Researcher: The target is the flagellar protein FlaF from Phyllobacterium.

Target sequence: MYQARYDDIMNDGADEARERERSLFDQSIVMLEAARDESGYASKGVEAVYFTSRLWMIVIEDLGSPANGLPPQLRASLISIGLFILRQLEAIRQETSRDYDSIIDITKTIRDGL

Starting antibody Fv, each chain numbered sequentially: VH: QVQLQQSGSEMARPGASVKLPCKASGDDLDFRRIHWVKQRHGHGPEWIGNINTEKGKTNYAEKFKNKVTLTVDRSSRTVYMHLSRLTSEDSAVYYCTRRSFLSEYYYWGQGTSLTVSS VL: DILMTQTPLSLPVSLGDQASISCRSSQNFVHSDGNIYREWYLQRPGQSPKLLIYKTSERASGVPDRFSGSGSGTDFTLKISRVEAEDLGIYYCFQAYNRIRTFGGGTKLEIK

Computed backbone of the complex, before any changes:
């Protein structure tokens, strides 16, 4: 029968799983921000694109399964977002785009809805 | 499709140890925790613990801390549950399960039936 | 330790009846994000538990609207407005709190 403050310091379970998902999206954001802010040619873009692409490929695969449990319309919307992000990341990898901000903004929106 | 593959049945003698596999298809282990649940015949399920498949960090229910060890082999995409000092009370179905991405749902393996008999 | 007490242990019904299953936890838990992580599972013979209700009152996708969950404080309830043959089995409440995950002891929904 203890209050939310106790729960905050003792948190676990479904909250742990949600925090892991948030942490993955946070890591993508941090890496993309670092790549965006890097001047000149450097390796941070390669790492950011690789991590973020791998994350979204795994997420899209999971969303493609009815066992994911989210409503079909929401799953389809999130898959579409993921595919858009993958296309943008490929353009960055091929040096035909430098638009990290679009990916960062979408990723923040998804993270914050967790 | 996402799948968690478990062996169908396992046999062991009292006092021995056993190693139960939970193999993920595709890239399913990346970025995910695998949970284990014990269910004895005629009893409710009991949460055993989980493992972070990327970093290997584990959590255990107190009842299982001295009975169970969880490990991951990333090259084979397999999580193992090691059970030690087996007794007849360890005879049960053991499930592995993981949470779906962006969802509150869990995907369950088919379960392994462990029989500990003399 | 957190204890989860389900009542009744057995619930005999006729098809079409309303059914109500209660679960009480030994500690009141509201997560820091404001959510209450309480779930209901149905386990049919020979199957793994299947999620029906999460976050106390949210129906899982594909679960008929005859299932509803509610709760406050340490008490939460699953209701079935019209029991059908496919609803028979054992119902488990579940709570995750502070790295502890606990299932209730179960309620067997069976034909009178």
């Amino acid at each position: 029968m203890y209050q939310a403050r106790y729960d905050d310091i003792m948190n676990d379970g479904a909250d742990e799983a949600r925090e892991r998902e948030r942490s993955l999206f946070d890591q993508s954001i941090v890496m993309l921000e670092a790549a965006r802010d890097e001047s000149g040619y450097a390796s941070k873009g390669v790492e950011a694109v690789y991590f973020t692409s791998r994350l979204w490929m795994i997420v899209i695969e999971d969303l493609g399964s009815p066992a994911n449990g989210l409503p079909p319309q929401l799953r389809a919307s999130l898959i579409s977002i993921g595919l858009f992000i993958l296309r943008q990341l490929e353009a960055i990898r091929q040096e035909t785009s430098r638009d990290y901000d679009s990916i960062i903004d979408i990723t923040k929106t998804i993270r914050d809805g967790l | 499709q996402v799948q968690l593959q478990q062996s169908g049945s396992e046999m062991a003698r009292p006092g021995a140890s056993v190693k139960l596999p939970c193999k993920a298809s595709g890239d399913d282990l990346d970025f995910r925790r695998i949970h284990w649940v014990k269910q004895r015949h005629g009893h409710g399920p009991e949460w055993i613990g989980n493992i972070n498949t990327e970093k290997g960090k584990t959590n255990y229910a107190e009842k299982f801390k001295n009975k169970v060890t969880l490990t991951v082999d990333r090259s084979s995409r397999t999580v193992y549950m090691h059970l030690s000092r087996l007794t007849s009370e360890d005879s049960a179905v053991y499930y592995c399960t993981r949470r779906s991405f962006l969802s509150e749902y869990y995907y369950w393996g088919q379960g392994t039936s462990l029989t500990v008999s003399s | 330790d957190i204890l989860m007490t389900q009542t009744p242990l057995s619930l005999p019904v006729s098809l079409g009846d309303q059914a109500s299953i209660s679960c009480r936890s030994s500690q009141n838990f509201v997560h820091s994000d404001g959510n209450i992580y309480r779930e209901w599972y149905l386990q049919r013979p020979g199957q793994s538990p299947k999620l029906l209700i999460y976050k106390t009152s949210e129906r899982a996708s594909g679960v008929p609207d005859r299932f509803s969950g509610s709760g406050s404080g340490t008490d939460f309830t699953l209701k079935i407005s019209r029991v059908e043959a496919e609803d028979l089995g054992i119902y488990y409440c579940f709570q995750a709190y502070n790295r502890i995950r606990t299932f209730g002891g179960g309620t067997k929904l069976e034909i009178k």

Modeller: All structures and outcomes here are computed predictions, with no experimental confirmation.

Researcher: The first step combines heavy-chain p.Ser103Arg with light-chain p.Phe29Ile and p.Asp33Ser. Ser103, in CDR-H3, hydrogen-bonds to target Asn68's backbone and touches Leu70. Phe29 has no stable contact, and Asp33 sits near the like-charged target Asp15. What is the expected outcome?

Modeller: Binding is likely to be greatly impaired, so the starting design remains the current lead. No reliable pose emerges. Arginine may be too large for the serine's site, but the substitutions cannot be separated.

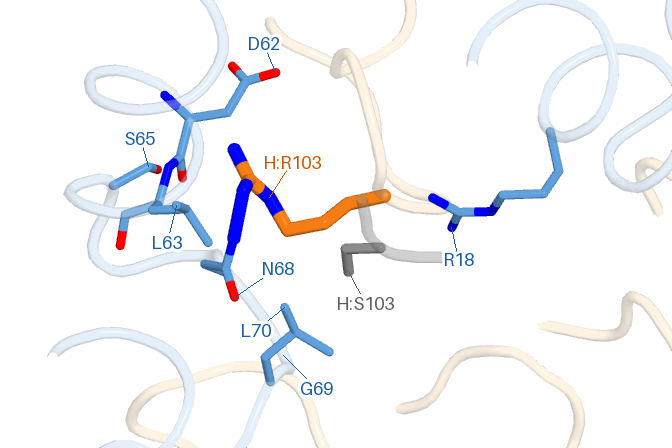
Heavy-chain p.Ser103Arg near target Asn68, Gly69 and Leu70, with the old side chain gray, the new one orange and target residues blue. The close-ups each come from a single predicted structure, whose polar contacts are dashed; the text goes by what most predictions agree on, which may be fewer bonds.

Researcher: Heavy-chain Phe101 lies against target Glu21, Leu24, Ile58, Val59 and Asp62. Is p.Phe101Lys predicted to bind better, worse or the same?

Modeller: Far worse. Lysine keeps the backbone hydrogen bonds to target Asp62 and Asn68 but leaves Leu24, Ile58 and Val59. This greasy helical surface probably needs nonpolar cover, which a charged side chain supplies poorly.

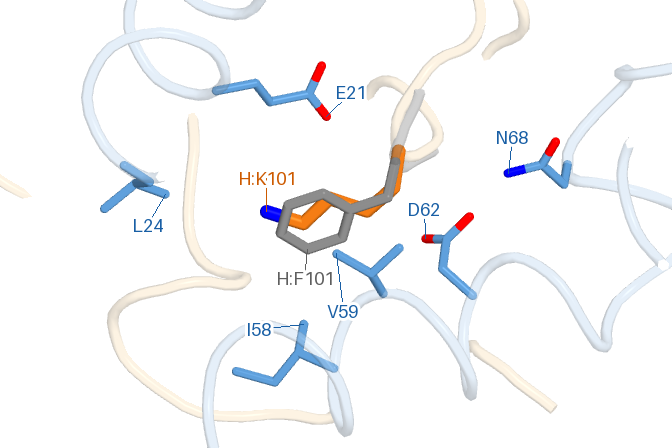
Heavy-chain p.Phe101Lys with target Leu24, Ile58, Val59 and Asp62.

Researcher: Heavy-chain Arg33, in CDR-H1, has no lasting target contact. Does p.Arg33Pro enhance predicted affinity?

Modeller: Yes, and it becomes the current lead. Proline rests against target Arg20, although heavy-chain Arg98 loses its salt bridge to target Asp62. Removing a positive charge near Arg20 may help, as may stiffening the loop.

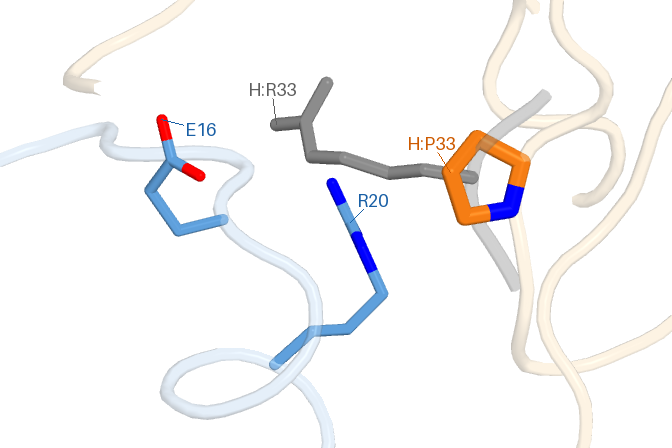
Heavy-chain p.Arg33Pro with target Glu16 and Arg20.

Researcher: Heavy-chain Phe31 covers target Leu24, Phe51, Arg54, Leu55 and Ile58, while light-chain Tyr97 grazes target Glu16. Suppose heavy-chain p.Phe31Leu and light-chain p.Tyr97Phe are present. Would the modelled binder be poorer?

Modeller: Yes, much poorer. The pose shifts, the leucine reaches only target Ile58, and the new light-chain phenylalanine makes no stable contact. Leucine is probably too small for this broad patch, though either substitution could contribute.

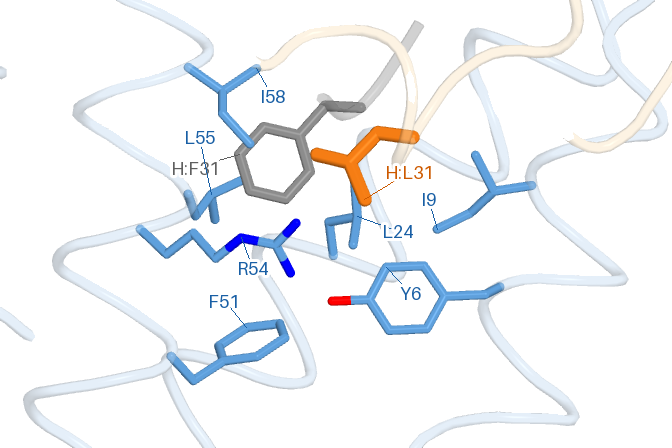
Heavy-chain p.Phe31Leu with target Leu24, Phe51, Arg54, Leu55 and Ile58.

Researcher: Next come heavy-chain p.Phe31Tyr, at that same patch, and p.Arg99Ile, where the arginine touches target Ala17. How should binding compare with the current lead?

Modeller: It is likely impaired. Isoleucine still touches target Ala17. Tyrosine keeps target Leu24 and Ile58 and hydrogen-bonds to Arg54, but loses Phe51 and Leu55. Its hydroxyl may hold the ring out of the hydrophobic site, though the lost arginine could also matter.

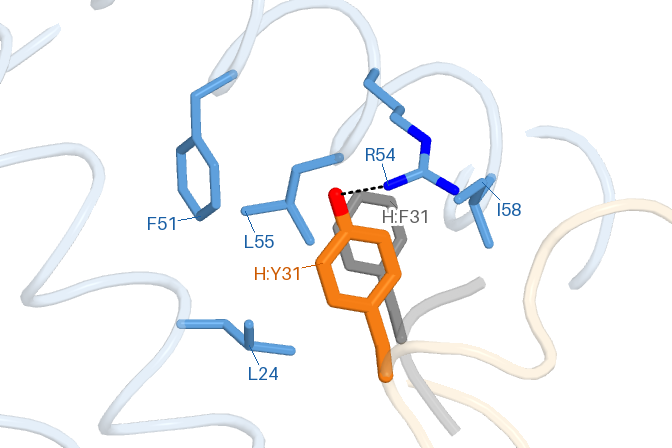
Heavy-chain p.Phe31Tyr with target Leu24, Phe51, Arg54, Leu55 and Ile58.

Researcher: Now heavy-chain p.Phe31Leu comes with heavy-chain p.Leu102His and light-chain p.Ala96Glu. Leu102 contacts target Phe25 and Leu114, with a backbone hydrogen bond to Glu21; Ala96 has no regular partner. Is the prediction better, worse or the same?

Modeller: Far worse. In a shifted pose, the histidine hydrogen-bonds to target Glu21 and meets Phe25, Leu78, Ile110 and Leu114, while the glutamate touches target Ala14. Heavy-chain Leu31 only brushes target Arg20. Vacating the phenylalanine's patch is a plausible cause, as is placing polar histidine among nonpolar residues.

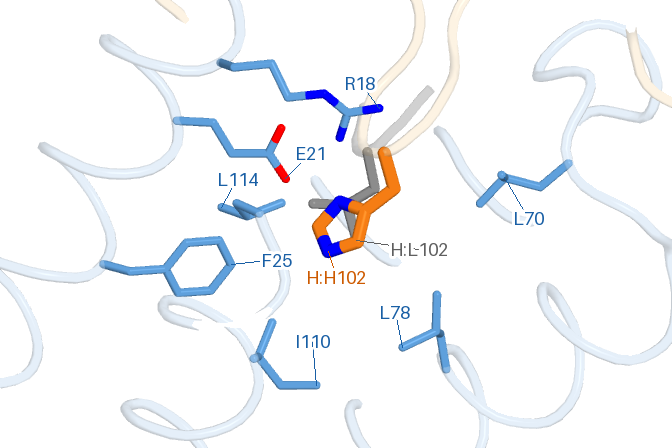
Heavy-chain p.Leu102His with target Glu21, Phe25, Leu78, Ile110 and Leu114.

Researcher: Heavy-chain Arg32 forms a salt bridge with target Asp62, and light-chain Tyr37 has no stable contact. Do heavy-chain p.Arg32Tyr and light-chain p.Tyr37Glu enhance computed affinity?

Modeller: Yes, and both join the current lead. The pose shifts, and the new tyrosine lies against target Asp12, Ala17 and Glu21, hydrogen-bonding to Glu21 and Ala17's backbone. The glutamate just grazes target Ala14. Heavy-chain Val2 gains target Glu61, Asp62 and Ser65, while Phe31 loses target Phe51 and Arg54. A ring with a polar tip plausibly suits this mixed surface, but the credit belongs to the pair.

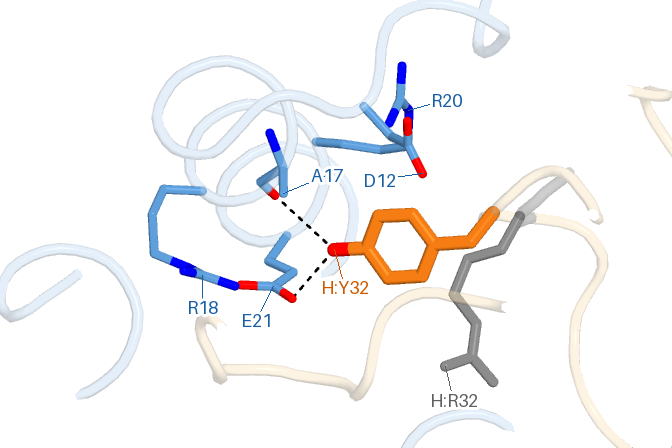
Heavy-chain p.Arg32Tyr with target Asp12, Ala17 and Glu21, the old binder laid onto the new pose.

Researcher: Suppose the heavy chain carries p.Leu29Phe, p.Tyr32His and p.Phe101Met. Leu29 has no steady partner, Tyr32 sits as just described, and Phe101 touches target Glu21, Leu24, Val59 and Asp62. Would predicted binding suffer?

Modeller: Yes, it would be poorer. The pose moves, and heavy-chain Phe29 finds no partner either. Histidine keeps target Glu21 and Ala17 but loses Asp12 and the backbone bond to Ala17. Methionine retains the backbone bonds but otherwise touches only target Asp62. Thinner contact at both sites may explain the decline, with no single substitution isolated.

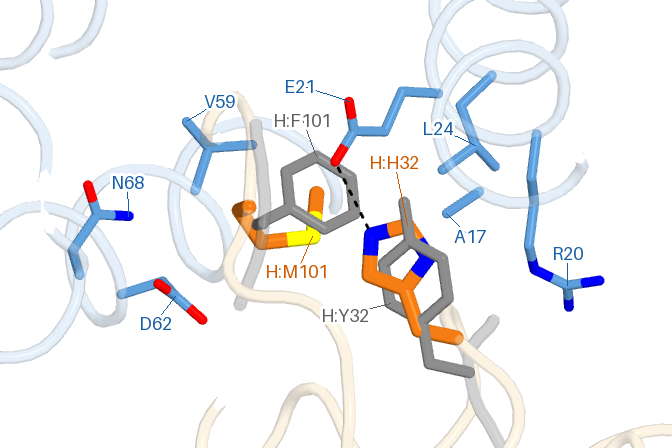
Heavy-chain p.Phe101Met and p.Tyr32His with target Ala17, Glu21, Leu24, Val59 and Asp62.

Researcher: Heavy-chain Tyr32 bonds to target Ala17 and Glu21, and heavy-chain Tyr106 to both the side chain and backbone of target Asp12. What is expected of p.Tyr32Val with p.Tyr106Leu?

Modeller: Binding is likely weaker than the current lead's. Valine merely skims target Arg20, and leucine has no stable contact. Both probably lack the reach and the hydroxyl these acidic partners call for. New salt bridges from heavy-chain Asp28 and Asp30 to target Arg54 do not compensate.

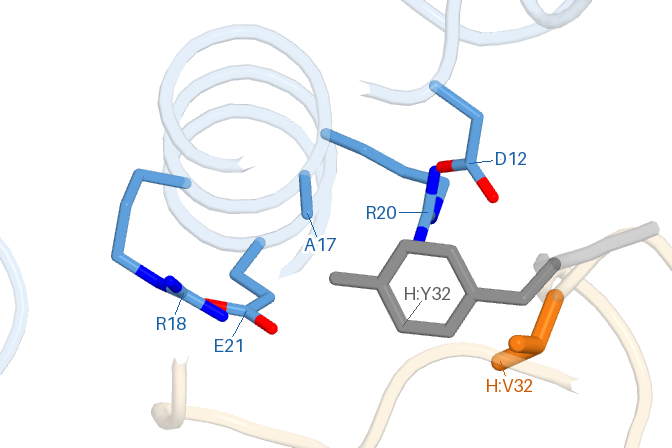
Heavy-chain p.Tyr32Val with target Asp12, Ala17, Arg20 and Glu21.

Researcher: Heavy-chain Ser103 hydrogen-bonds to target Arg18 through its own backbone, bonds to Asn68's backbone and touches Leu70. Is p.Ser103Gln modelled as better, worse or the same?

Modeller: Worse. Glutamine still touches target Asn68 and Leu70, but trades those hydrogen bonds for one to Gly69's backbone. The site seems to prefer a short polar side chain, which also fits the arginine result.

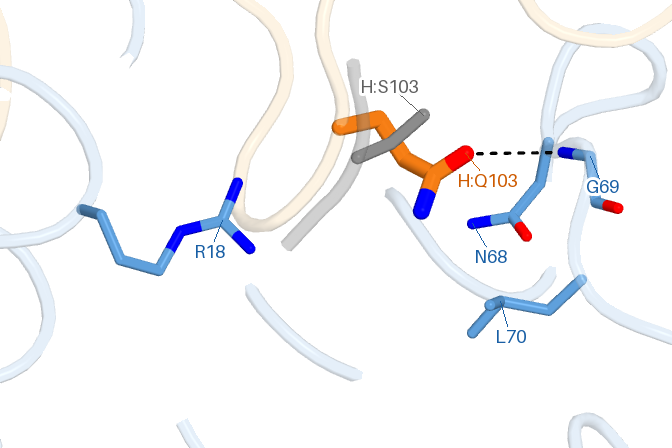
Heavy-chain p.Ser103Gln with target Arg18, Asn68, Gly69 and Leu70.

Researcher: Take heavy-chain p.Ser100Ala and p.Phe101Met with light-chain p.Arg99Gly. Ser100 touches target Asn68, Phe101 touches target Glu21, Leu24, Val59 and Asp62, and light-chain Arg99 forms a salt bridge with target Asp8. Is predicted affinity enhanced?

Modeller: Yes, and all three enter the current lead. Alanine stays against target Asn68. Methionine now covers target Ile58, Val59 and Asp62, with the backbone bonds intact. Glycine's backbone hydrogen-bonds to target Asn11. Heavy-chain His35 and Arg99 engage target Asp12, while Tyr32 lets go of target Asp12 and Ala17. Removing the light-chain arginine may let that stretch of target settle closer. Methionine also appears in a weaker variant, so its value may depend on its surroundings.

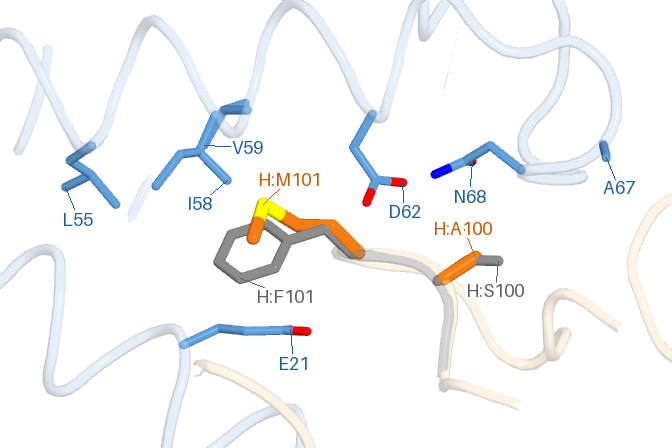
Heavy-chain p.Phe101Met and p.Ser100Ala with target Ile58, Val59, Asp62 and Asn68.

Researcher: Heavy-chain Tyr32 now rests on and hydrogen-bonds to target Glu21, and light-chain Ser61 touches target Pro71. Would heavy-chain p.Tyr32Lys with light-chain p.Ser61Met make a poorer predicted binder?

Modeller: Yes, far poorer. Lysine forms a salt bridge with target Glu21, and methionine spreads over target Gly69 through Pro72. However, the pose shifts, and heavy-chain Pro33 and His35 lose target Asp12. Either substitution could cause that displacement, which apparently outweighs the new contacts.

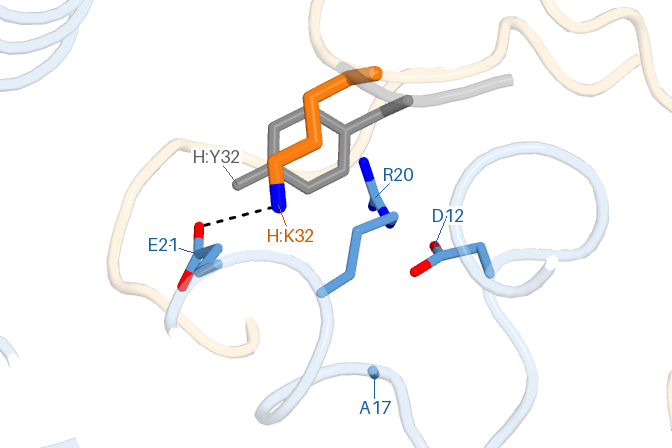
Heavy-chain p.Tyr32Lys with target Asp12, Ala17, Arg20 and Glu21.

Researcher: Heavy-chain Asp30 has no stable target contact in the current lead. What is the expected effect of p.Asp30Thr?

Modeller: Binding is likely comparable, and the current lead stays. Threonine finds no partner either, so this position probably matters little in this pose.

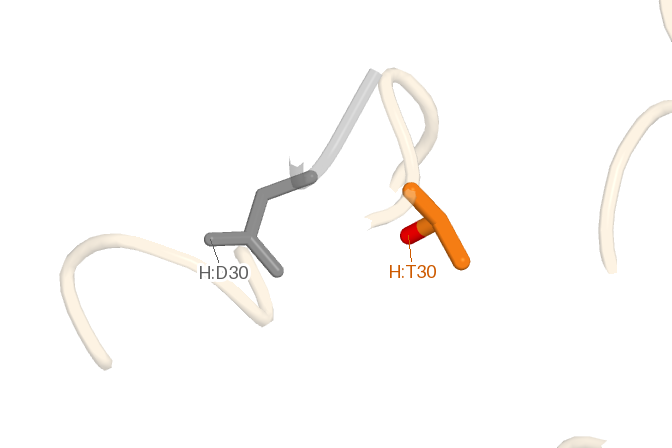
Heavy-chain p.Asp30Thr, with no target residue close enough to be drawn.

Researcher: Consider heavy-chain p.Asp28Ser, p.Pro33Gly and p.Lys55Arg. Asp28 forms a salt bridge with target Arg54, Pro33 lies against target Ile9 and Asp12, and Lys55 grazes target Tyr6. Is predicted binding better, worse or the same?

Modeller: Worse. Serine only brushes target Ile58, while glycine and arginine make no stable contact. Heavy-chain Asp30 picks up target Arg54, but His35 loses contact with target Asp12. Losing proline's surface and rigidity may contribute, though its effect is not isolated.

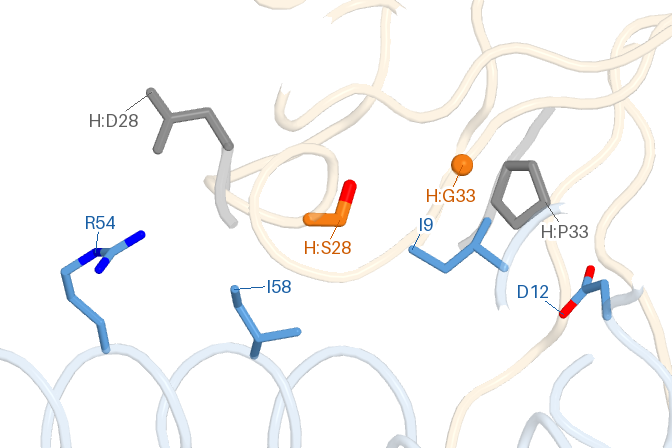
Heavy-chain p.Pro33Gly and p.Asp28Ser with target Ile9, Asp12, Arg54 and Ile58.

Researcher: Which design is best overall?

Modeller: The one carrying heavy-chain p.Arg32Tyr, p.Arg33Pro, p.Ser100Ala and p.Phe101Met with light-chain p.Tyr37Glu and p.Arg99Gly. Its interface is confidently modelled, and it is predicted to bind far better than the start.

Final sequences: VH: QVQLQQSGSEMARPGASVKLPCKASGDDLDFYPIHWVKQRHGHGPEWIGNINTEKGKTNYAEKFKNKVTLTVDRSSRTVYMHLSRLTSEDSAVYYCTRRAMLSEYYYWGQGTSLTVSS VL: DILMTQTPLSLPVSLGDQASISCRSSQNFVHSDGNIEREWYLQRPGQSPKLLIYKTSERASGVPDRFSGSGSGTDFTLKISRVEAEDLGIYYCFQAYNGIRTFGGGTKLEIK

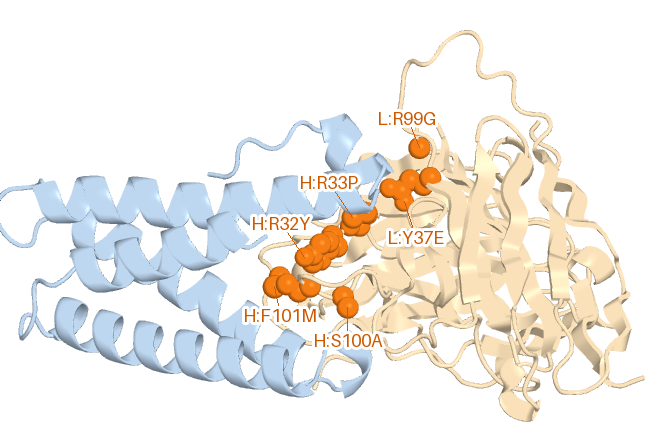
The whole final complex, with the target pale blue, the binder pale orange and side chains that differ from the start as orange spheres.

Researcher: What does this target want from a binder?

Modeller: The predictions favor nonpolar cover for the target's helical patch of Leu24, Leu55, Ile58 and Val59: phenylalanine at heavy-chain 31, and methionine or phenylalanine at 101. Heavy-chain Leu102 adds cover at target Leu63 and Leu114, and a small serine at heavy-chain 103 fits against target Asn68.

Around that core, they favor hydrogen-bond donors and complementary charges. Heavy-chain Tyr32 meets target Glu21, while heavy-chain His35, Arg99 and Tyr106 converge on target Asp12, with Pro33 alongside. Heavy-chain Asp27 and Asp28 pair with target Arg54, and heavy-chain Arg98 with target Asp62.

The clearest things to avoid are lysine at heavy-chain 101 and a longer side chain at 103. Replacing heavy-chain Phe31 or Tyr32 also looks unfavorable, though that evidence comes only from combined substitutions. An added salt bridge is no guarantee of better predicted binding when contacts elsewhere are lost.